User: What surface does this antibody Fv cover on its target, a bacterial type II toxin-antitoxin mRNA interferase of the RelE/StbE family?

Target: MLDIEYHNLFRKDYKKYLKNGFDSKLLDEVVLELRQQKSLDPKYKDHMLKGEWYPCRECHIKPNILLVYIVRNNTLWLLRLGSHSELF

Starting design: VH: QVQLQQSGPRLVRPSQTLSLTCAISGDSISDDTHRWSWIRQSPSRGLEWLGRTFPVNPEYNYYAVSVKSRITVNPDTSRNQFTLQLNSVTPEDTALYYCARQGPFSPFGPGFEYWGQGTLVTVSS VL: QSALTQPASVSGSPGQSITISCTGTSSDVKYLVILSWYQQHPDKAPKVLLYDVSYRPSGVSSRFSGSKSGNTASLTISGLQAEDQADYHCSSYDKNYRWVFGGGTKLTVL

In silico complex, binder last:
Amino acid sequence: MLDIEYHNLFRKDYKKYLKNGFDSKLLDEVVLELRQQKSLDPKYKDHMLKGEWYPCRECHIKPNILLVYIVRNNTLWLLRLGSHSELF
Amino acid sequence: QVQLQQSGPRLVRPSQTLSLTCAISGDSISDDTHRWSWIRQSPSRGLEWLGRTFPVNPEYNYYAVSVKSRITVNPDTSRNQFTLQLNSVTPEDTALYYCARQGPFSPFGPGFEYWGQGTLVTVSS
Amino acid sequence: QSALTQPASVSGSPGQSITISCTGTSSDVKYLVILSWYQQHPDKAPKVLLYDVSYRPSGVSSRFSGSKSGNTASLTISGLQAEDQADYHCSSYDKNYRWVFGGGTKLTVL
């Protein structure tokens, strides 16, 4: 199971979302599968980002809420959490 | 310990090509979480980012608009180094040139944490 | 010229706190979440002091702190010391992922 690290920007994003009623179980479910290096259900639309964000990945925790992450050195890094317009 | 060591000529004639090399130790130029940039500094323009190479996928090489038509940044993975080539130089290209590592995790993180020692390039007749 | 505006100079006495501003002047810089501060002594390469507005790399003194309000980021140096006399640069991305630097601020310690 991968180690997990939280980018400072992710910590800010997450606190904001929790304060606004985000259900953390939705994130925990996806993060557990990512830590186990499982392929995510297609509904999460997990894919590699392009350009300056490469080689980060994103997936849809909800249709309007994205998790941006990367796996390096046996570590899952959570980088950002937010809507497309907030992140990009 | 990551170190960037620059080399190249200090005097270049107008209309010629400025060519500088940055050799990397303590890191790999092929690491896909880093980008490798050239930045210059002059009294009139301050610090000016020129461009970067991403050897993993060169379509993500980006250049500053002001020099885009004249610049190339090329990796040499076998020597673990990268070069700046700036064509058709004028006296306005006289500056202190730095190489720098961008990353990890572009666009996040420390930006330019590691810099070369700098090379003052004079463009004159 | 630069989308990031800094004062040309600031000064302070030893022991004082000073603040250097970095203001985004276009829509390209309204996303100042990715903002770094660099210290540069004469004849030296810039050294990163802060990144992501307020985060300090290991080995950087806690006398350096950063904040942001609206389109303005601030570097605060507390307990000013003679070795703090240097140039200070802010930097961010534009919307096309090209780096931009502020014009730089010369800090004089009197």

Expert: It covers the target loop from Lys50 to Pro55, strand residues Ile70, Arg72, Trp77 and Leu79, and the stretch from His7 to Leu9. Several antibody loops converge on Glu52. All structures and outcomes here are predictions, untested by experiment. Numbering is sequential along each chain; binder residues carry VH or VL, and the rest are the target's.

User: Does binding get worse or better with VH Thr33Ile/Val56Pro/Ser106Pro? The threonine grazes Ile70 and Arg72, the valine rests on Tyr54, and the serine hydrogen-bonds to Glu52.

Expert: Far worse, the predictions say. No reliable pose emerges. Proline lacks serine's hydroxyl and restricts the backbone, which may upset the hold on Glu52, though no swap is isolated.

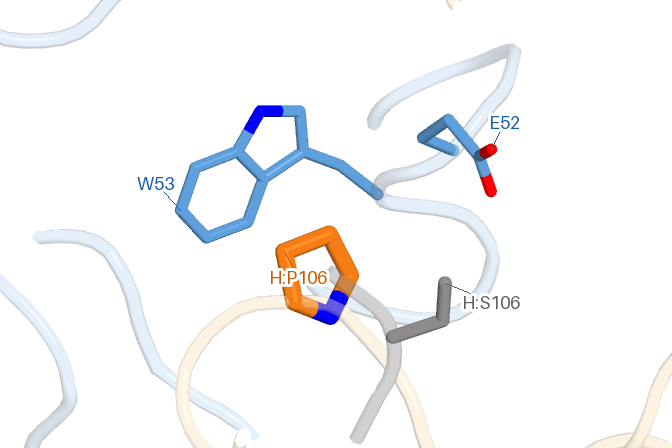
VH Ser106Pro near Glu52 and Trp53, with the old side chain gray, the new one orange and target residues blue. Dashes in these pictures mark polar contacts in a single prediction; some don't hold up in repeat predictions, and the text doesn't count them.

User: Would skipping VH Tyr60Ile/Phe105Ile/Phe108Asp mean missing a better binder? The tyrosine covers Lys50, Gly51 and Tyr54; VH Phe105 meets Ile70 and Trp77; VH Phe108 sits among His7, Leu9, Trp53 and Leu79.

Expert: No, predicted binding declines sharply. The pose is uncertain, but removing three rings and bringing a charge to a largely hydrophobic patch is plausibly costly.

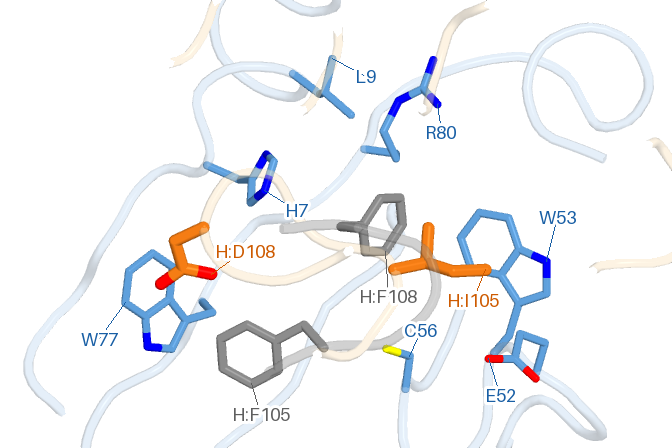
VH Phe105Ile/Phe108Asp laid onto the earlier pose, near His7, Leu9, Trp53 and Trp77.

User: What happens with VH Tyr60His/Gly109His/VL Tyr55Thr? VH Tyr60 also hydrogen-bonds to the Gly51 backbone, the glycine brushes His7, and VL Tyr55 leans on Asn8.

Expert: Modelled binding decreases greatly, with no dependable placement. Histidine may cover the target loop less well than tyrosine, or crowd the space glycine leaves open.

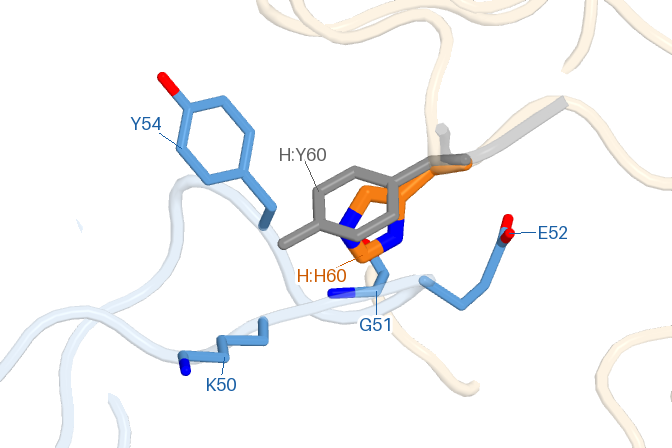
VH Tyr60His laid onto the earlier pose, beside Lys50, Gly51, Glu52 and Tyr54.

User: Should I expect VH Gly111Arg/VL Tyr93Lys/Asn96Ser to leave binding intact or change it? Only the tyrosine has a steady contact, lying against Glu52 and hydrogen-bonding to it.

Expert: Expect a change for the worse. The new contacts are unresolved. Lysine complements Glu52 in charge, but perhaps cannot replace the ring's shape.

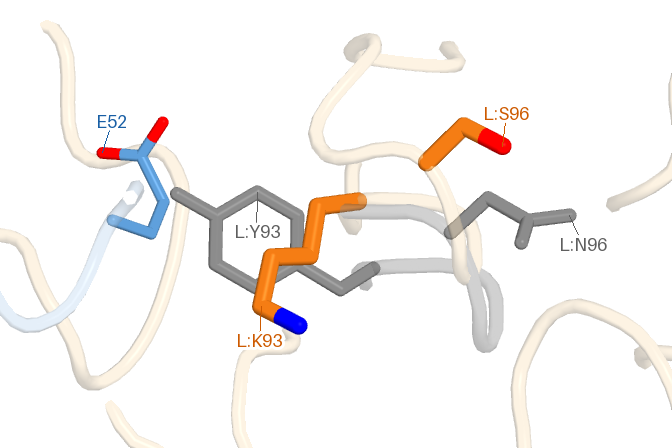
VL Tyr93Lys/Asn96Ser, shown with Glu52.

User: Does VH His34Lys/Val56Pro/Ser106Asn make a better or worse binder? The histidine has no lasting contact, the valine touches Tyr54, and the serine bonds to Glu52.

Expert: A worse binder, by prediction, and one without a settled pose. Proline may distort CDR-H2, or asparagine may fit poorly where the smaller serine meets Glu52.

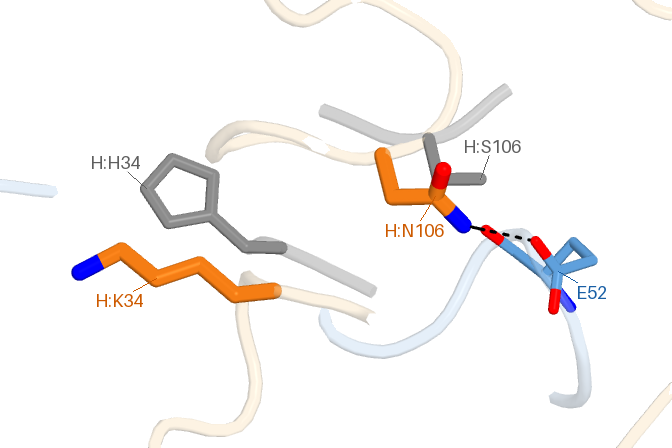
VH His34Lys/Ser106Asn, shown with Glu52.

User: Is binding gained or reduced with VH Gln102His/VL Val33Ile/Tyr55Glu/Lys95Ser? The glutamine hydrogen-bonds to Glu52, the valine meets Leu9, the tyrosine meets Asn8, and the lysine has no regular partner.

Expert: Greatly reduced, as computed. With four swaps and no trustworthy pose, the contacts cannot say why.

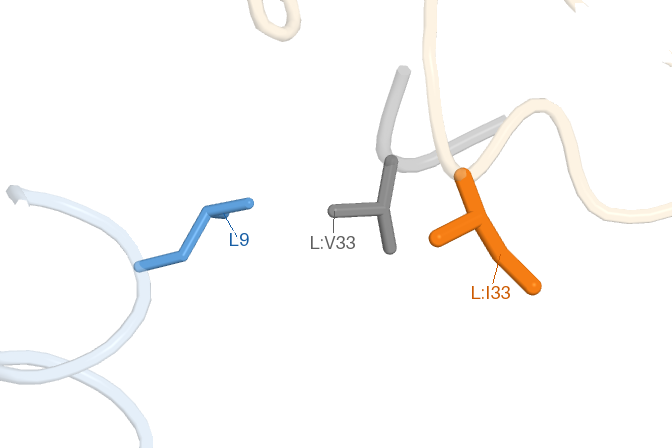
VL Val33Ile laid onto the earlier pose, beside Leu9.

User: Does binding get worse or better with VH Thr33Leu/VL Ser54Asp/Lys95Ser? The threonine skims Ile70 and Arg72, the serine just reaches Lys12, and the lysine holds nothing steadily.

Expert: Better, the predictions say, so this variant becomes the current lead. VH Leu33 settles against the target's Pro55 and Arg72, VL Asp54 forms a salt bridge with Lys12, and VL Ser95 stays unengaged. Added nonpolar contact and charge pairing may both contribute.

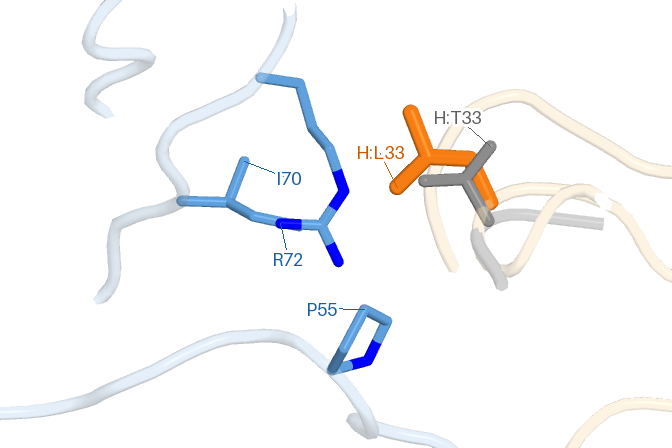
VH Thr33Leu beside the target's Pro55, Ile70 and Arg72.

User: Would skipping VH Leu33Ile/Ser106Pro/VL Asp54Ser/Ser95Lys mean missing a better binder? It replaces those three new residues and the serine bonded to Glu52.

Expert: No, expected binding falls far below the current lead's. No clear pose forms. Losing both the charge facing Lys12 and the hydroxyl facing Glu52 could explain it, so isoleucine's own effect is unknown.

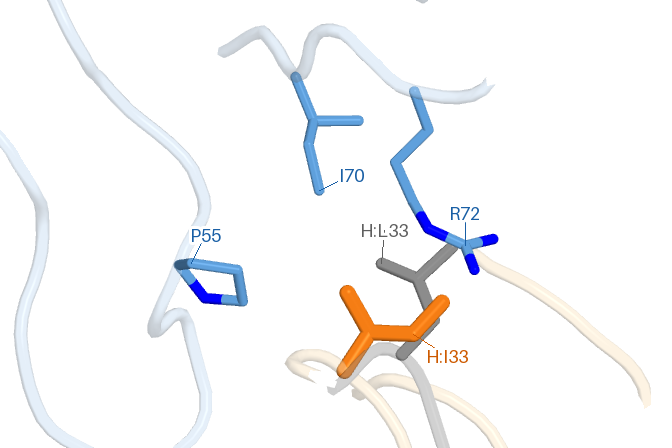
VH Leu33Ile beside the target's Pro55, Ile70 and Arg72.

User: What happens with VH Arg52Ser/Phe105His/VL Tyr55Ile/Tyr97Asn? The arginine salt-bridges Glu52, and the phenylalanine contacts His7, Ile70, Trp77 and Leu79. VL Tyr55 touches Asn8, while VL Tyr97 lies on Glu52 and hydrogen-bonds to Trp53.

Expert: Predicted binding decreases steeply, leaving the placement in doubt. Glu52 probably loses two partners, and the more polar histidine may suit the hydrophobic strand surface poorly.

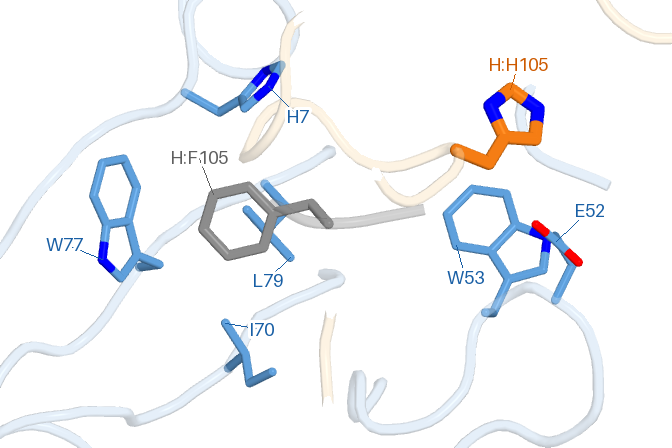
VH Phe105His laid onto the earlier pose, near His7, Ile70, Trp77 and Leu79.

User: Should I expect VH Tyr60Phe/Phe105Tyr/VL Tyr93Asn to leave binding intact? VH Tyr60 bonds to the Gly51 backbone and touches Tyr54, VH Phe105 covers the strands, and VL Tyr93 bonds to Glu52.

Expert: Expect a large change for the worse. There is no firm pose to inspect. Even adding or removing a hydroxyl can matter in a snug site, but losing the ring beside Glu52 could equally be responsible.

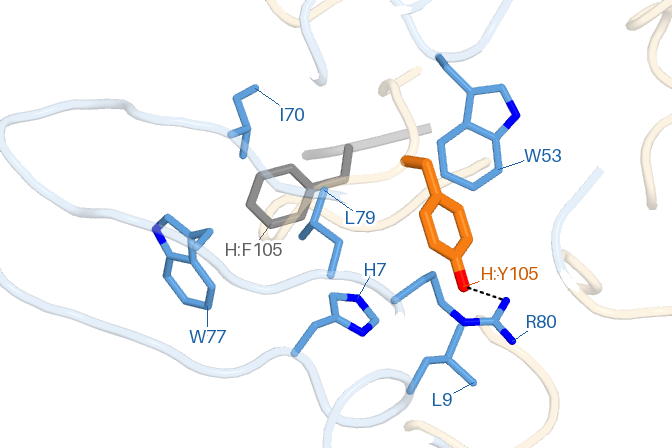
VH Phe105Tyr near His7, Trp53, Ile70, Trp77 and Leu79.

User: Does VH Asn57Arg/Gln102Arg/VL Val33Ile make a better or worse binder? The asparagine lacks a stable contact, the glutamine hydrogen-bonds to Glu52, and the valine now only grazes Leu9 and Arg80.

Expert: A better binder, as modelled, and it becomes the current lead. VH Arg57 lies against Tyr54, and VL Ile33 reaches Leu87 and Phe88. VH Arg102 has no steady contact, while VH Arg35 loses its Glu52 salt bridge and VH Tyr60 its Gly51 hydrogen bond. The added packing may outweigh these losses.

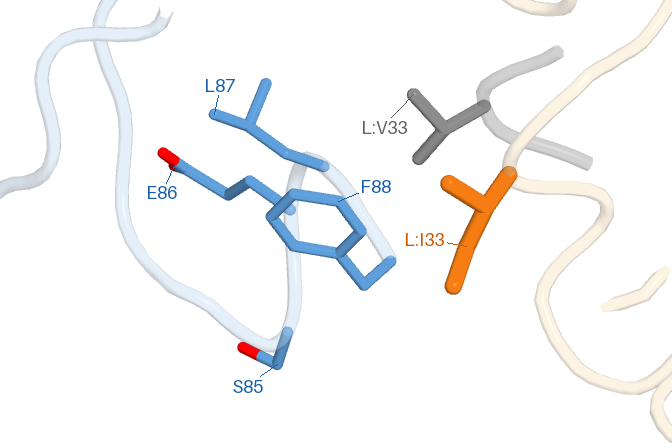
VL Val33Ile near Ser85, Glu86, Leu87 and Phe88, with the old binder laid onto the new pose.

User: Is binding gained or reduced with VH Arg35Ser/Tyr60Asp/Phe108Val? The arginine hydrogen-bonds to the backbone of Gly51, Glu52 and Tyr54. The tyrosine covers Lys50, Gly51 and Tyr54, and the phenylalanine now meets Trp53, Val68, Arg80 and Phe88.

Expert: Heavily reduced in the prediction, with no convincing pose. All three replacements are shorter, so they probably fall short of the loop and underfill the hydrophobic patch.

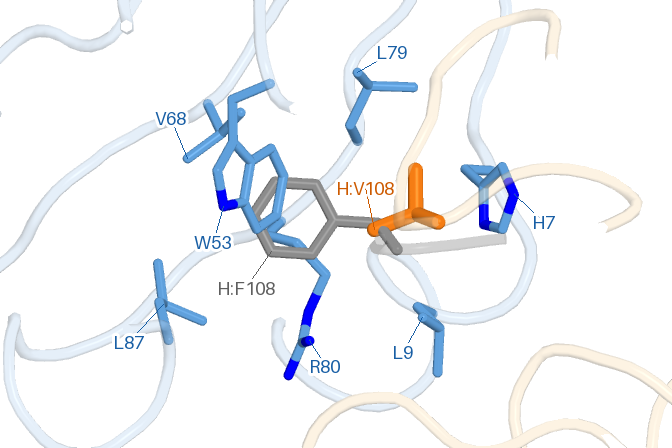
VH Phe108Val near Trp53, Val68, Leu79 and Arg80.

User: Does binding get worse or better with VH Pro107Leu/VL Tyr93Phe/Trp99Phe? The proline and tyrosine both press against Glu52 and Trp53, and the tryptophan brushes Glu52.

Expert: Much worse, by prediction. The binder shifts: VH Leu107 touches Leu79 and makes a backbone hydrogen bond to His7, while neither new phenylalanine engages steadily. VH Arg102 gains a salt bridge with Glu52, but VH Asp32 stops packing against the target's Pro55. The original residues may hold a better register around Glu52 and Trp53.

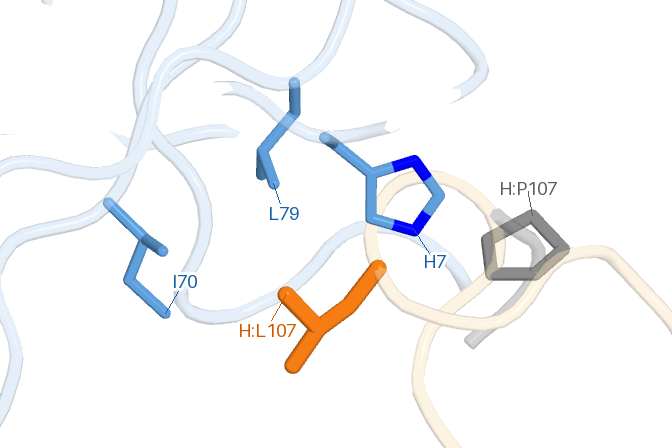
VH Pro107Leu near His7, Ile70 and Leu79, with the old binder laid onto the new pose.

User: Would skipping VH His34Leu/Pro55Ala/VL Val53Ala/Tyr55Glu mean missing a better binder? Only the tyrosine consistently meets the target, hydrogen-bonding to Asn8 and resting on Asn8 and Leu9.

Expert: Yes, it is predicted to bind better and becomes the current lead. VL Glu55 keeps the Asn8 contacts and adds a salt bridge with Lys12, while the other three remain unengaged. VH Arg35 also regains its Glu52 salt bridge. A second acid beside Lys12 plausibly helps, although the same swap appears in an earlier, much poorer variant, so context matters.

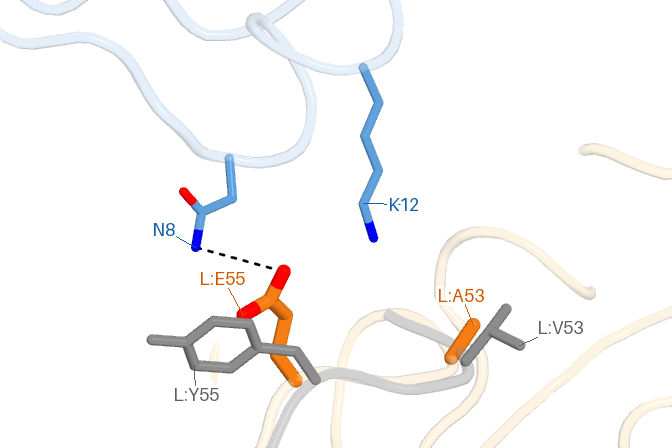
VL Val53Ala/Tyr55Glu with Asn8 and Lys12, the old binder laid onto the new pose.

User: What happens with VH Arg35Lys/Arg52Tyr/Phe108Lys? Both arginines salt-bridge Glu52, and the phenylalanine sits among His7, Leu9, Trp53 and Leu79.

Expert: Computed binding decreases drastically, and the pose is undetermined. Lysine may not reproduce arginine's spread of hydrogen bonds, tyrosine removes a charge facing Glu52, and VH Lys108 probably suits its hydrophobic surroundings badly.

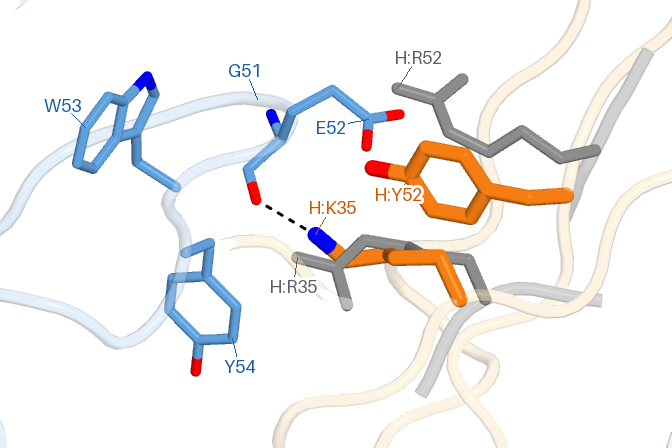
VH Arg35Lys/Arg52Tyr near Gly51, Glu52, Trp53 and Tyr54.

User: Should I expect VH Arg57Asn/Ser106Asn/VL Asp54Ser to leave binding intact? The arginine lies on Tyr54, the serine bonds to Glu52, and the aspartate pairs with Lys12.

Expert: Expect it to become far worse. VH Asn57 lets go of Tyr54, and VL Ser54 offers Lys12 only a hydrogen bond. VH Asn106 bonds to the side chain and backbone of Glu52, but VH Arg35 loses its salt bridge there. These hydrogen bonds apparently cannot repay the lost packing and charge pairs.

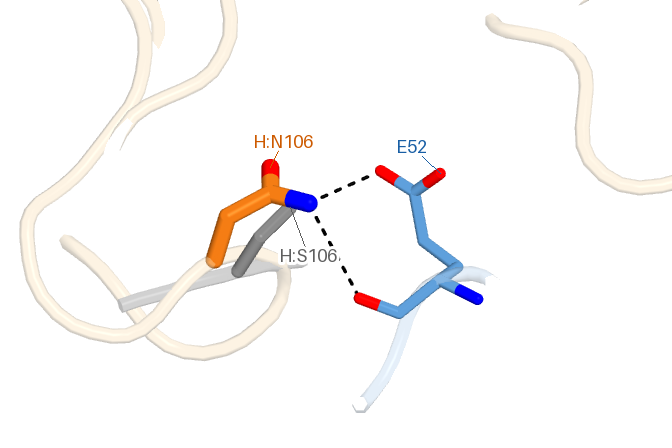
VH Ser106Asn beside Glu52.

User: Which design is best overall?

Expert: The current lead, predicted to bind far better than the start. It carries VH Thr33Leu/His34Leu/Pro55Ala/Asn57Arg/Gln102Arg and VL Val33Ile/Val53Ala/Ser54Asp/Tyr55Glu/Lys95Ser, and its interface is modelled with confidence.

Final design: VH: QVQLQQSGPRLVRPSQTLSLTCAISGDSISDDLLRWSWIRQSPSRGLEWLGRTFAVRPEYNYYAVSVKSRITVNPDTSRNQFTLQLNSVTPEDTALYYCARRGPFSPFGPGFEYWGQGTLVTVSS VL: QSALTQPASVSGSPGQSITISCTGTSSDVKYLIILSWYQQHPDKAPKVLLYDADERPSGVSSRFSGSKSGNTASLTISGLQAEDQADYHCSSYDSNYRWVFGGGTKLTVL

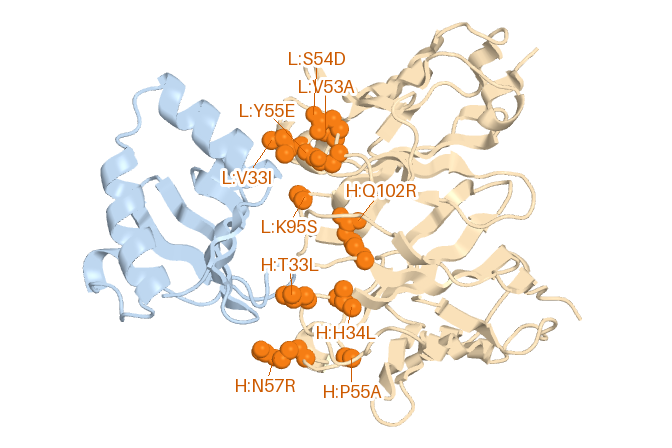
The whole final complex, with the target pale blue, the binder pale orange and side chains that differ from the start as orange spheres.

User: What does this target want from a binder?

Expert: The predictions favor surrounding Glu52 with positive charge from VH Arg35 and VH Arg52, plus a small hydrogen-bonding side chain, VH Ser106. VH Pro107 and VL Tyr97 fit against Glu52 and Trp53, while VH Phe54, VH Arg57 and VH Tyr60 give Tyr54 broad surfaces to rest on. The hydrophobic patch around Leu9, Trp53, Ile70, Trp77 and Leu79 suits the nonpolar rings of VH Phe105 and VH Phe108.

At the edges, they favor VH Leu33 against the target's Pro55, and acids facing basic residues: VH Asp32 for Arg72, and VL Asp54 and VL Glu55 for Lys12.

They argue against smaller or more polar replacements for those two phenylalanines, proline or asparagine for VH Ser106, and replacing VH Tyr60, VL Tyr93 or the arginines paired with Glu52. Because every variant combines swaps, each of these preferences remains an inference.